How does a binder grip a surface where oily side chains lie right beside charged ones? This site on a DUF503 domain-containing protein from Thermodesulfobacteriota mixes both across helix and strand, and a nanobody that displaces water there has to suit each in turn. The structures and binding effects described here are model predictions, so experiments might show something different.

Target sequence: MVVGIAKIEIFFPEPNSLKSKRKILKALIHKLESQFKKISLAEVDGHDLWQKTTLGISIVGKDQKFVDSKLTSILNFIKNDGNIEIIKAEIDFISY

Starting nanobody: EVQLVESGGGLVQAGGFLRLSCELRGSTLSVNSMAWFRQAPGKEREFVAGMGSTTKYAEFVKGRFTISRDNAKSTVYLQMSSLKPEDTAIYFCARVLEGTRGPGGFTALYWGRGTQVTVSS

Folding the sequences together gives this model.
């Protein structure tokens, strides 16, 4: 069994308020939860920043190939949102 | 645990050649963007070359290095020529996300352990 973990720092180029940033972020989270099943997703930092947030994602899978492929698809989905930019992303894998 | 296994480092005279290899274990290379970074003692890790939908090189490379890959072997290469003492560093292979704000448009997702390159004068 493999657990995949991603920590993703996101930049919001257009918002001029916390309210507008949170609207974009909420929409992104809804799309992610709709598109990808069996993921754990949370905002883990940047709640009060106008242009930045950090998302945490974890998934469980059979092997590392499956988990890496799924995390890659999630990262590409985030990257292609159009209203955000990925500044930093880190992935790790834990075998049990 | 995805493993990036670098090899091909060593000691070489200035003006010499080395070919670094990086094997991606536990995933498929054909769907992954890859890059080389390096770190000299007391310096920050810096981008060298990246390969995704396009190939990009750091300006200091100046045509001396070539990144390539063999998808059947899940291996990415860095062919280094005209080596200078300033190229002395630990060279790291990284799996990267393309189309981001990082160096060369890449964000490193995870790293290999590195291979030492030492260029003597």
């Amino acid at each position: 069994m493999v657990v995949g973990i991603a920590k993703i720092e996101i930049f919001f180029p257009e918002p001029n308020s916390l309210k507008s940033k949170r609207k974009i972020l909420k929409a992104l989270i809804h799309k992610l939860e709709s598109q990808f099943k069996k993921i754990s997703l949370a905002e883990v930092d940047g709640h009060d920043l106008w242009q930045k947030t950090t998302l945490g994602i974890s998934i469980v899978g059979k092997d590392q190939k499956f988990v890496d492929s799924k995390l890659t698809s999630i990262l590409n989905f985030i990257k292609n949102d159009g209203n955000i930019e990925i500044i930093k992303a880190e992935i790790d894998f834990i075998s049990y | 645990e995805v493993q990036l296994v670098e090899s091909g480092g060593g000691l070489v005279q200035a003006g010499g050649f080395l070919r670094l290899s990086c094997e991606l274990r536990g995933s498929t290379l054909s769907v992954n963007s890859m890059a080389w970074f390096r770190q000299a003692p007391g310096k920050e890790r810096e981008f060298v070359a990246g390969m995704g939908s396009t190939t990009k090189y750091a300006e200091f490379v100046k045509g001396r290095f070539t990144i390539s890959r063999d998808n059947a072997k899940s291996t990415v290469y860095l062919q280094m020529s005209s080596l200078k003492p300033e190229d002395t560093a630990i060279y790291f292979c990284a799996r990267v996300l393309e189309g981001t704000r990082g160096p060369g448009g890449f964000t490193a997702l995870y790293w290999g352990r590195g291979t030492q390159v030492t260029v003597s004068s």

Numbering runs sequentially along each chain, without an antibody scheme. At the start, the binder's CDR3 loop supplies most contacts, reaching the target's helical residues D68, T72, L75 and K79 and strand residues from E85 to F93. The binder's N-terminus meets target Q64, and S27 in CDR1 hydrogen-bonds to target D68. Each mutant is compared with the parent sequence, meaning the best nanobody so far.

What follows from T to D at position 107, in CDR3? Predicted affinity is far lower. The threonine rests against target K88 and A89, whereas the mutant cannot be placed reliably. Despite the nearby lysine, aspartate may pay too much to shed water here.

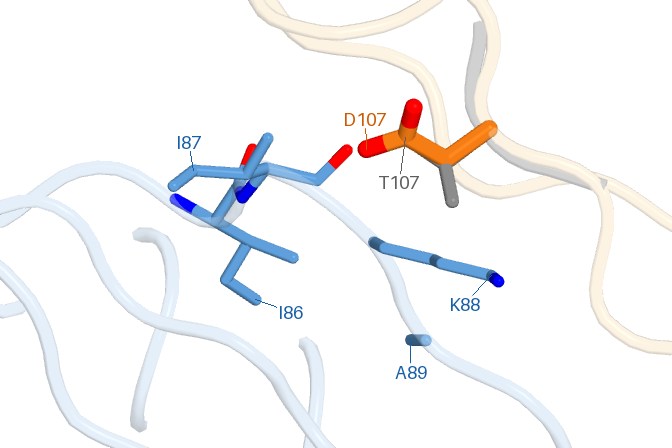
T to D at position 107, overlaid on the parent pose, with the old side chain gray, the new one orange and target I86, I87, K88 and A89 blue. Each close-up shows one of several predicted models, with close polar atoms joined by dashes; some don't hold up in repeat predictions, and the text doesn't count them.

How does a mutant fare with G to Q at position 26, R to N at position 95 and Y to R at position 110? It underperforms in silico. G26 in CDR1 only grazes the target, but R95 in CDR3 forms a salt bridge with target D68 and a hydrogen bond with T72. Binder Y110 also bonds to D68 and lies against target I91 and F93. The mutant's pose is uncertain, though losing the salt bridge and aromatic ring could explain the drop.

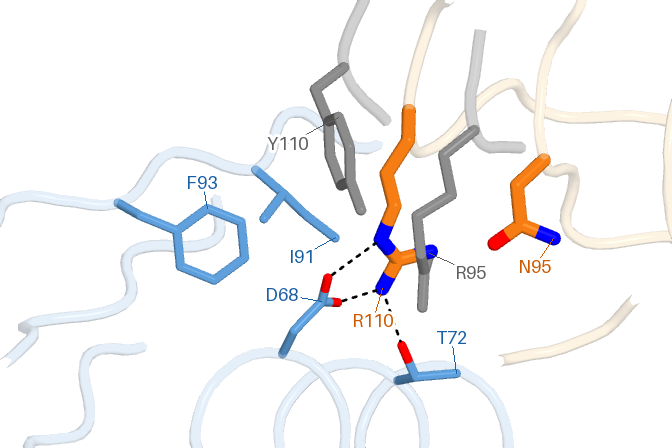
Y to R at position 110 and R to N at position 95, with target D68, T72, I91 and F93.

What about S to D at position 30, T to V at position 107 and L to Y at position 109? Predicted affinity is far higher, and this becomes the parent sequence. V107 touches target I87 and K88, while Y109 keeps leucine's contacts with target L75, A89 and I91, including a backbone-to-backbone hydrogen bond with I91. Position 30 in CDR1 has no lasting contact either way. Elsewhere, binder T100 replaces L97 against target K79, and binder E1 and Y110 lose hydrogen bonds. Trading threonine's hydroxyl for a methyl may suit the nonpolar I87, but no mutation can be credited alone.

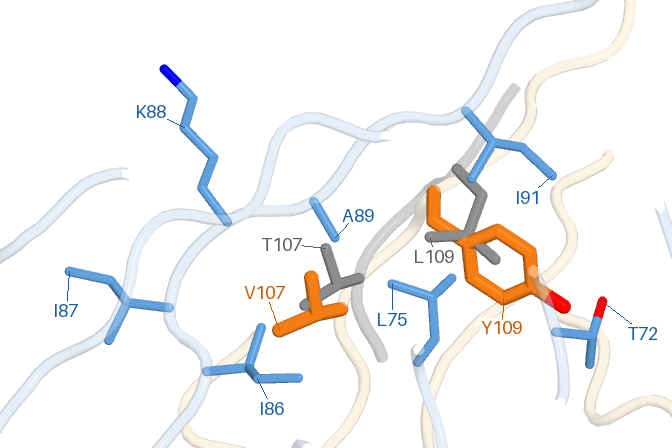
L to Y at position 109 and T to V at position 107, near target L75, I87, K88, A89 and I91.

What comes of R to Q at position 95, R to L at position 101 and V to Y at position 107? The mutant underperforms badly in silico and has no dependable pose. The parent's arginines pair with target D68 and E85, salt bridges that neutral replacements cannot make. Tyrosine may also crowd target I87 and K88.

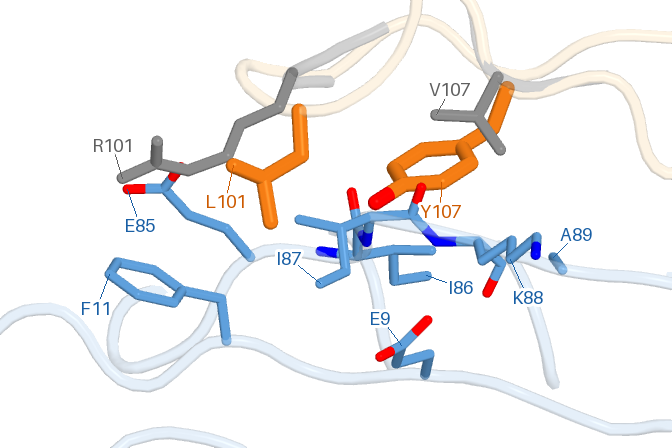
R to L at position 101 and V to Y at position 107, overlaid on the parent pose near target F11, E85, I87 and K88.

How do G to Q at position 26 and R to K at position 95 affect the design? They leave predicted affinity far lower. Position 26 loses its faint touch on target K65, and K95 holds neither D68 nor T72 on the target. New contacts from binder L97 and R101 do not compensate. Charge alone seems insufficient: arginine's longer reach and forked hydrogen-bonding tip probably matter, although Q26 may share the blame.

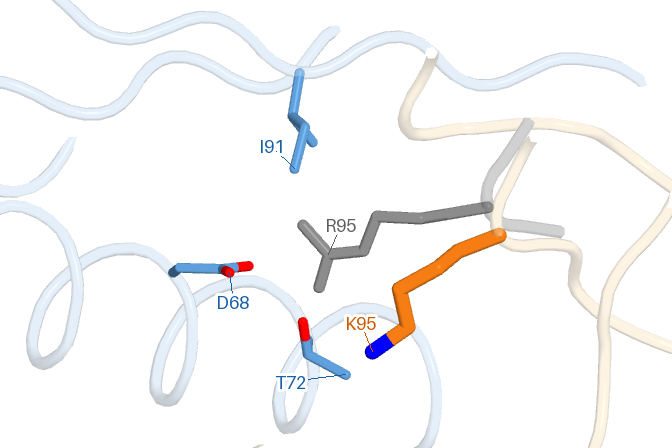
R to K at position 95, with target D68, T72 and I91.

What happens with V to D at position 107 and Y to L at position 109? Predicted affinity falls steeply, and the binding arrangement is unresolved. Leucine made the same contacts as tyrosine in the starting design, so suspicion falls on aspartate, already harmful alone, replacing the valine beside target I87 and K88.

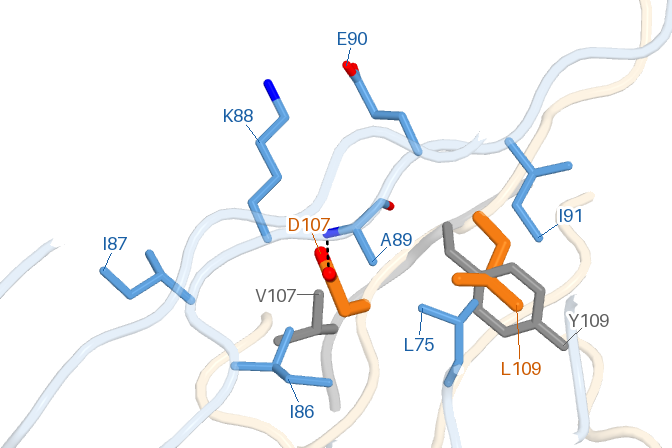
Y to L at position 109 and V to D at position 107, with target L75, I87, K88, A89 and I91.

Where do R to N at position 95, E to Y at position 98 and V to F at position 107 lead? To much lower predicted affinity, with no trustworthy pose. Binder E98 meets target K79 through a backbone hydrogen bond, which tyrosine could in principle keep. Likelier costs are the missing salt bridge to target D68 and a bulky ring in valine's place.

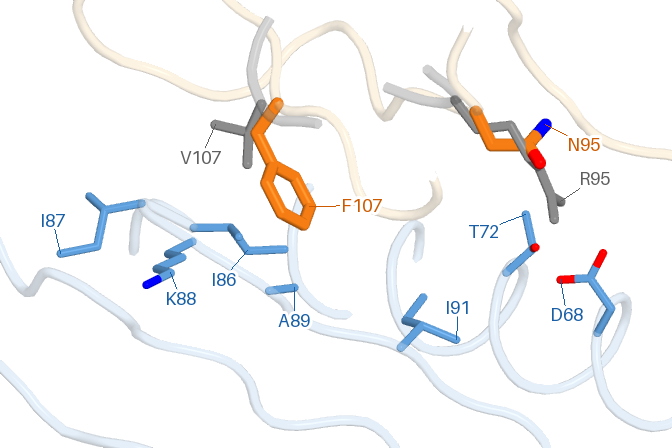
V to F at position 107 and R to N at position 95, with target D68, T72, I87 and K88.

And R to Y at position 95, E to Q at position 98 and Y to L at position 109? This mutant greatly underperforms in silico, and its contacts cannot be assigned. Tyrosine is large but lacks arginine's charge for target D68, a plausible cause that cannot be separated from the changes beside target K79 and I91.

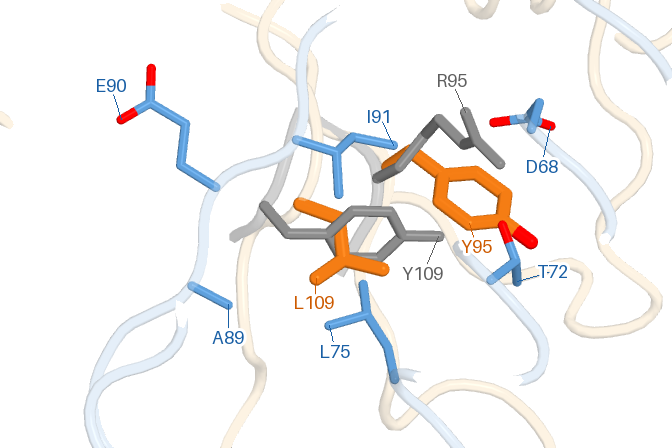
Y to L at position 109 and R to Y at position 95, overlaid on the parent pose near target D68, T72, L75 and I91.

What is the effect of E to D at position 98 and T to L at position 100? The mutant outperforms in silico, and both CDR3 mutations are carried forward. D98 keeps the backbone hydrogen bond to target K79, and L100 leans on that lysine as threonine did. Binder R101 gains a backbone hydrogen bond to target E85 but leaves I87. Leucine may cover the lysine's hydrocarbon stem better, though either mutation could be responsible.

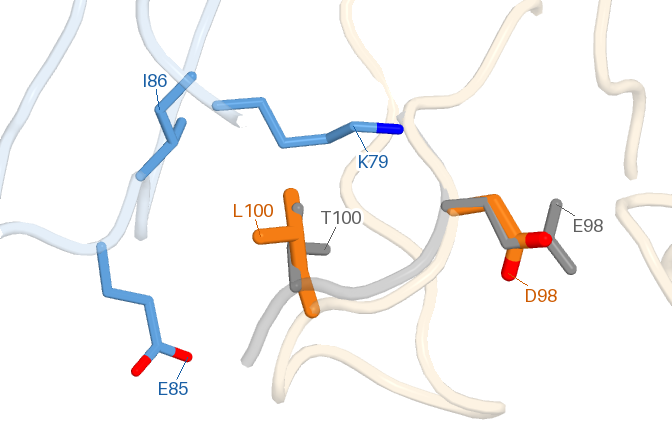
T to L at position 100 and E to D at position 98, with target K79, E85 and I86.

How does the design respond to G to A at position 52, D to E at position 98 and V to Y at position 107? Its predicted affinity is far lower, and its placement is unclear. G52 in CDR2 has no regular target contact, and earlier parents accommodated E98. Tyrosine crowding target I87 and K88 is a reasonable guess, although alanine could disturb the nanobody's own fold.

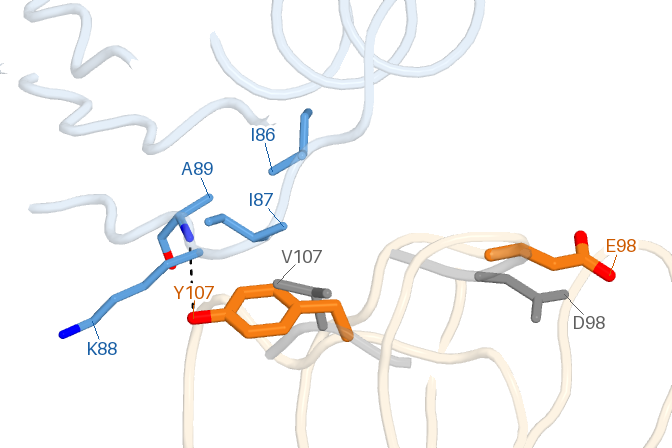
V to Y at position 107 and D to E at position 98, with target I86, I87, K88 and A89.

What does K to R at position 56 do? Predicted affinity is about the same, so the parent sequence stays. Neither side chain at this CDR2 position engages the target consistently, and the charge is preserved.

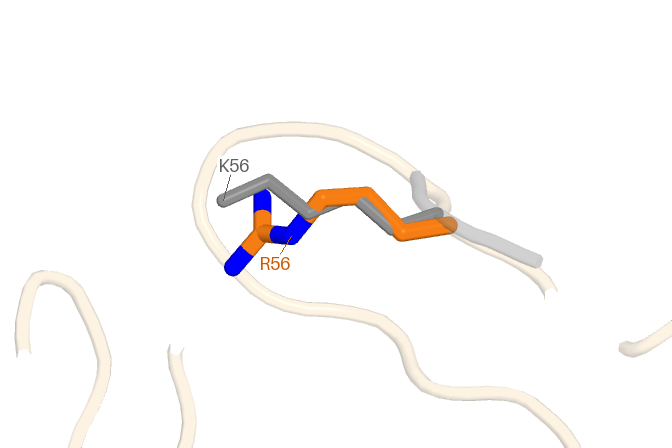
K to R at position 56, with no target residue close enough to draw.

What does S to P at position 33 do? Predicted affinity is higher, and proline joins the parent sequence. Neither residue at this CDR1 position makes a lasting target contact. Elsewhere, binder D98 gains a salt bridge with target K79, while binder R101 loses its backbone hydrogen bond to target E85. Proline restricts the backbone and may help position the loops, but its own contacts offer no explanation.

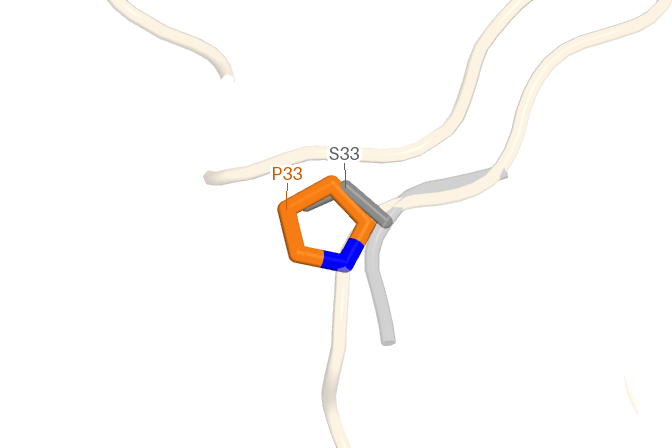
S to P at position 33, with no target residue near enough to show.

How does Y to F at position 109 compare? It performs about equally in silico, and tyrosine is retained. Phenylalanine preserves the contacts with target L75, A89 and I91 and the backbone bond to I91, while binder E1 and R101 add contacts without evident benefit. The hydroxyl appears dispensable.

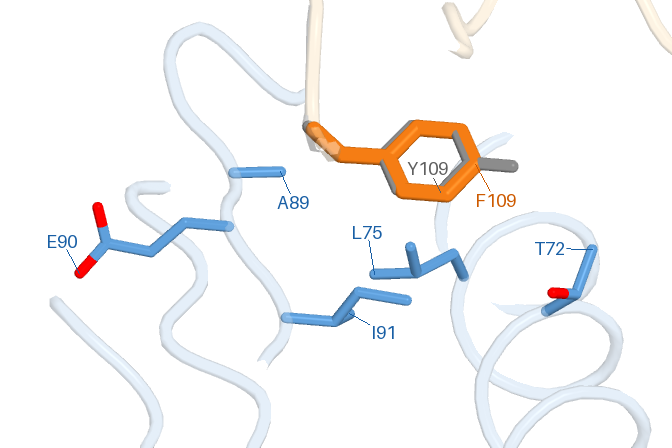
Y to F at position 109, with target L75, A89 and I91.

What results from L to P at position 97, D to E at position 98 and L to K at position 100? Predicted affinity is much lower, with no clear docking arrangement. In the parent, all three residues meet target K79, and L97 also reaches target L75 and I86. Proline may bend the loop and shrink that nonpolar contact, glutamate may misalign the salt bridge, and lysine may repel K79.

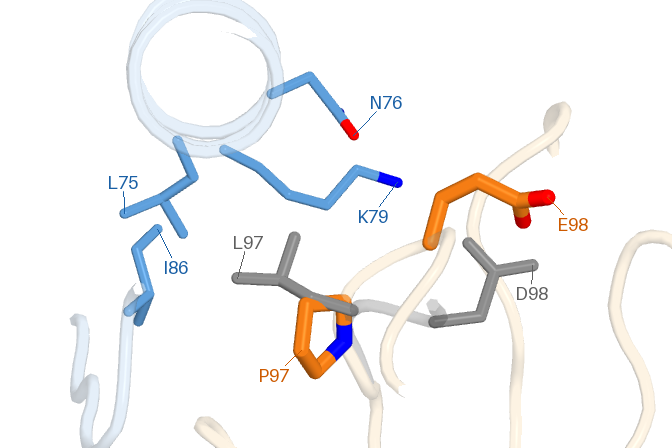
L to P at position 97 and D to E at position 98, overlaid on the parent pose near target L75, K79 and I86.

What about L to E at position 100, Y to R at position 109 and Y to V at position 110? The mutant underperforms by a wide margin in silico, and its pose is doubtful. Glutamate might pair with target K79, but the parent's tyrosines cover a nonpolar patch of target L75, A89, I91 and F93. A charged arginine and a small valine probably cover it poorly.

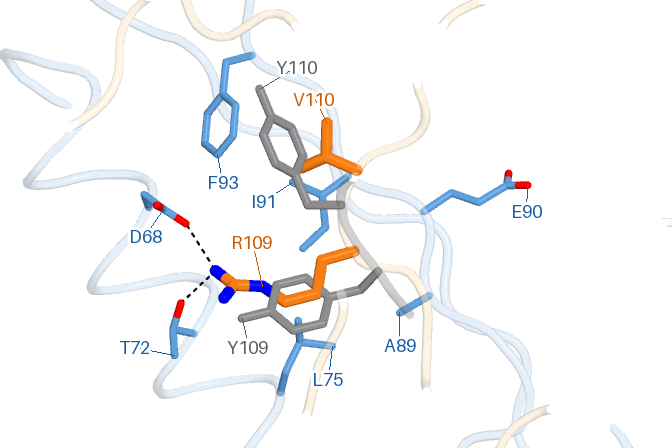
Y to R at position 109 and Y to V at position 110, with target L75, A89, I91 and F93.

How do G to D at position 26, R to P at position 101 and V to Y at position 107 play out? Predicted affinity drops sharply, and no reliable complex emerges. Aspartate might attract target K65, which G26 only brushes, but proline cannot keep the salt bridge to target E85. Every mutant so far with an aromatic residue at 107 has fared poorly, though always alongside other mutations.

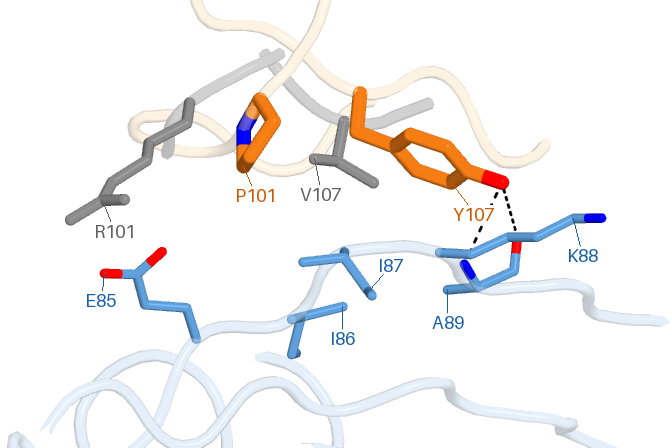
V to Y at position 107 and R to P at position 101, overlaid on the parent pose near target E85, I87 and K88.

What follows from T to D at position 28 and L to I at position 100? Predicted affinity is lower. In CDR1, D28 turns a glancing contact with target K65 into a salt bridge, and I100 still touches target K79, so the contacts do not explain the loss. An exposed salt bridge may add little, and isoleucine's branching may fit less well.

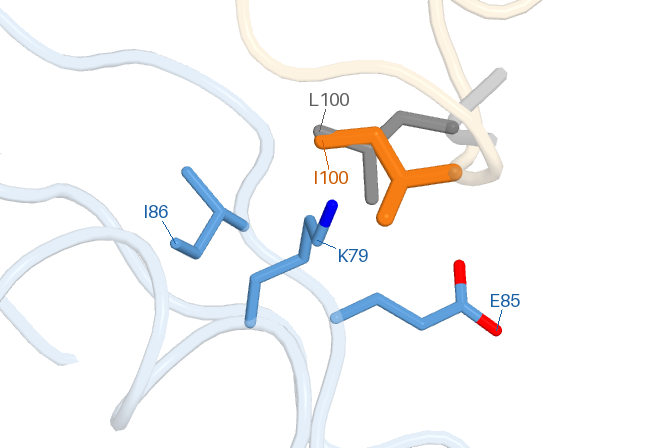
L to I at position 100, with target K79, E85 and I86.

The best design carries D30, P33, D98, L100, V107 and Y109, and far outperforms the starting nanobody in silico, with a confidently modelled interface.

Final nanobody: EVQLVESGGGLVQAGGFLRLSCELRGSTLDVNPMAWFRQAPGKEREFVAGMGSTTKYAEFVKGRFTISRDNAKSTVYLQMSSLKPEDTAIYFCARVLDGLRGPGGFVAYYWGRGTQVTVSS

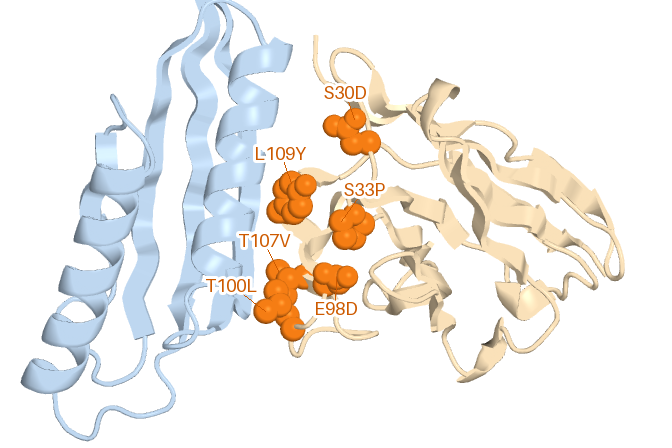
The final complex, with the target pale blue, the binder pale orange and side chains that differ from the start as orange spheres.

Against this target, the predictions favor a CDR3 that pairs the charges and covers the nonpolar surface between them. Binder R95 meets target D68 and T72, binder R101 meets target E85, and binder D98 and L100 surround target K79. The nonpolar cover comes from leucine at 97 against target L75 and I86, a compact valine at 107 against I87 and K88, tyrosine or phenylalanine at 109 with its backbone bonded to target I91, and tyrosine at 110 over target I91 and F93. Proline at 33 appears to help indirectly.

The predictions argue directly against aspartate at 107. On the weaker evidence of combined mutations, they also disfavor replacing R95, even with lysine, giving up R101, L97 or Y110, and placing a bulky ring at 107 or a charge at 100 or 109.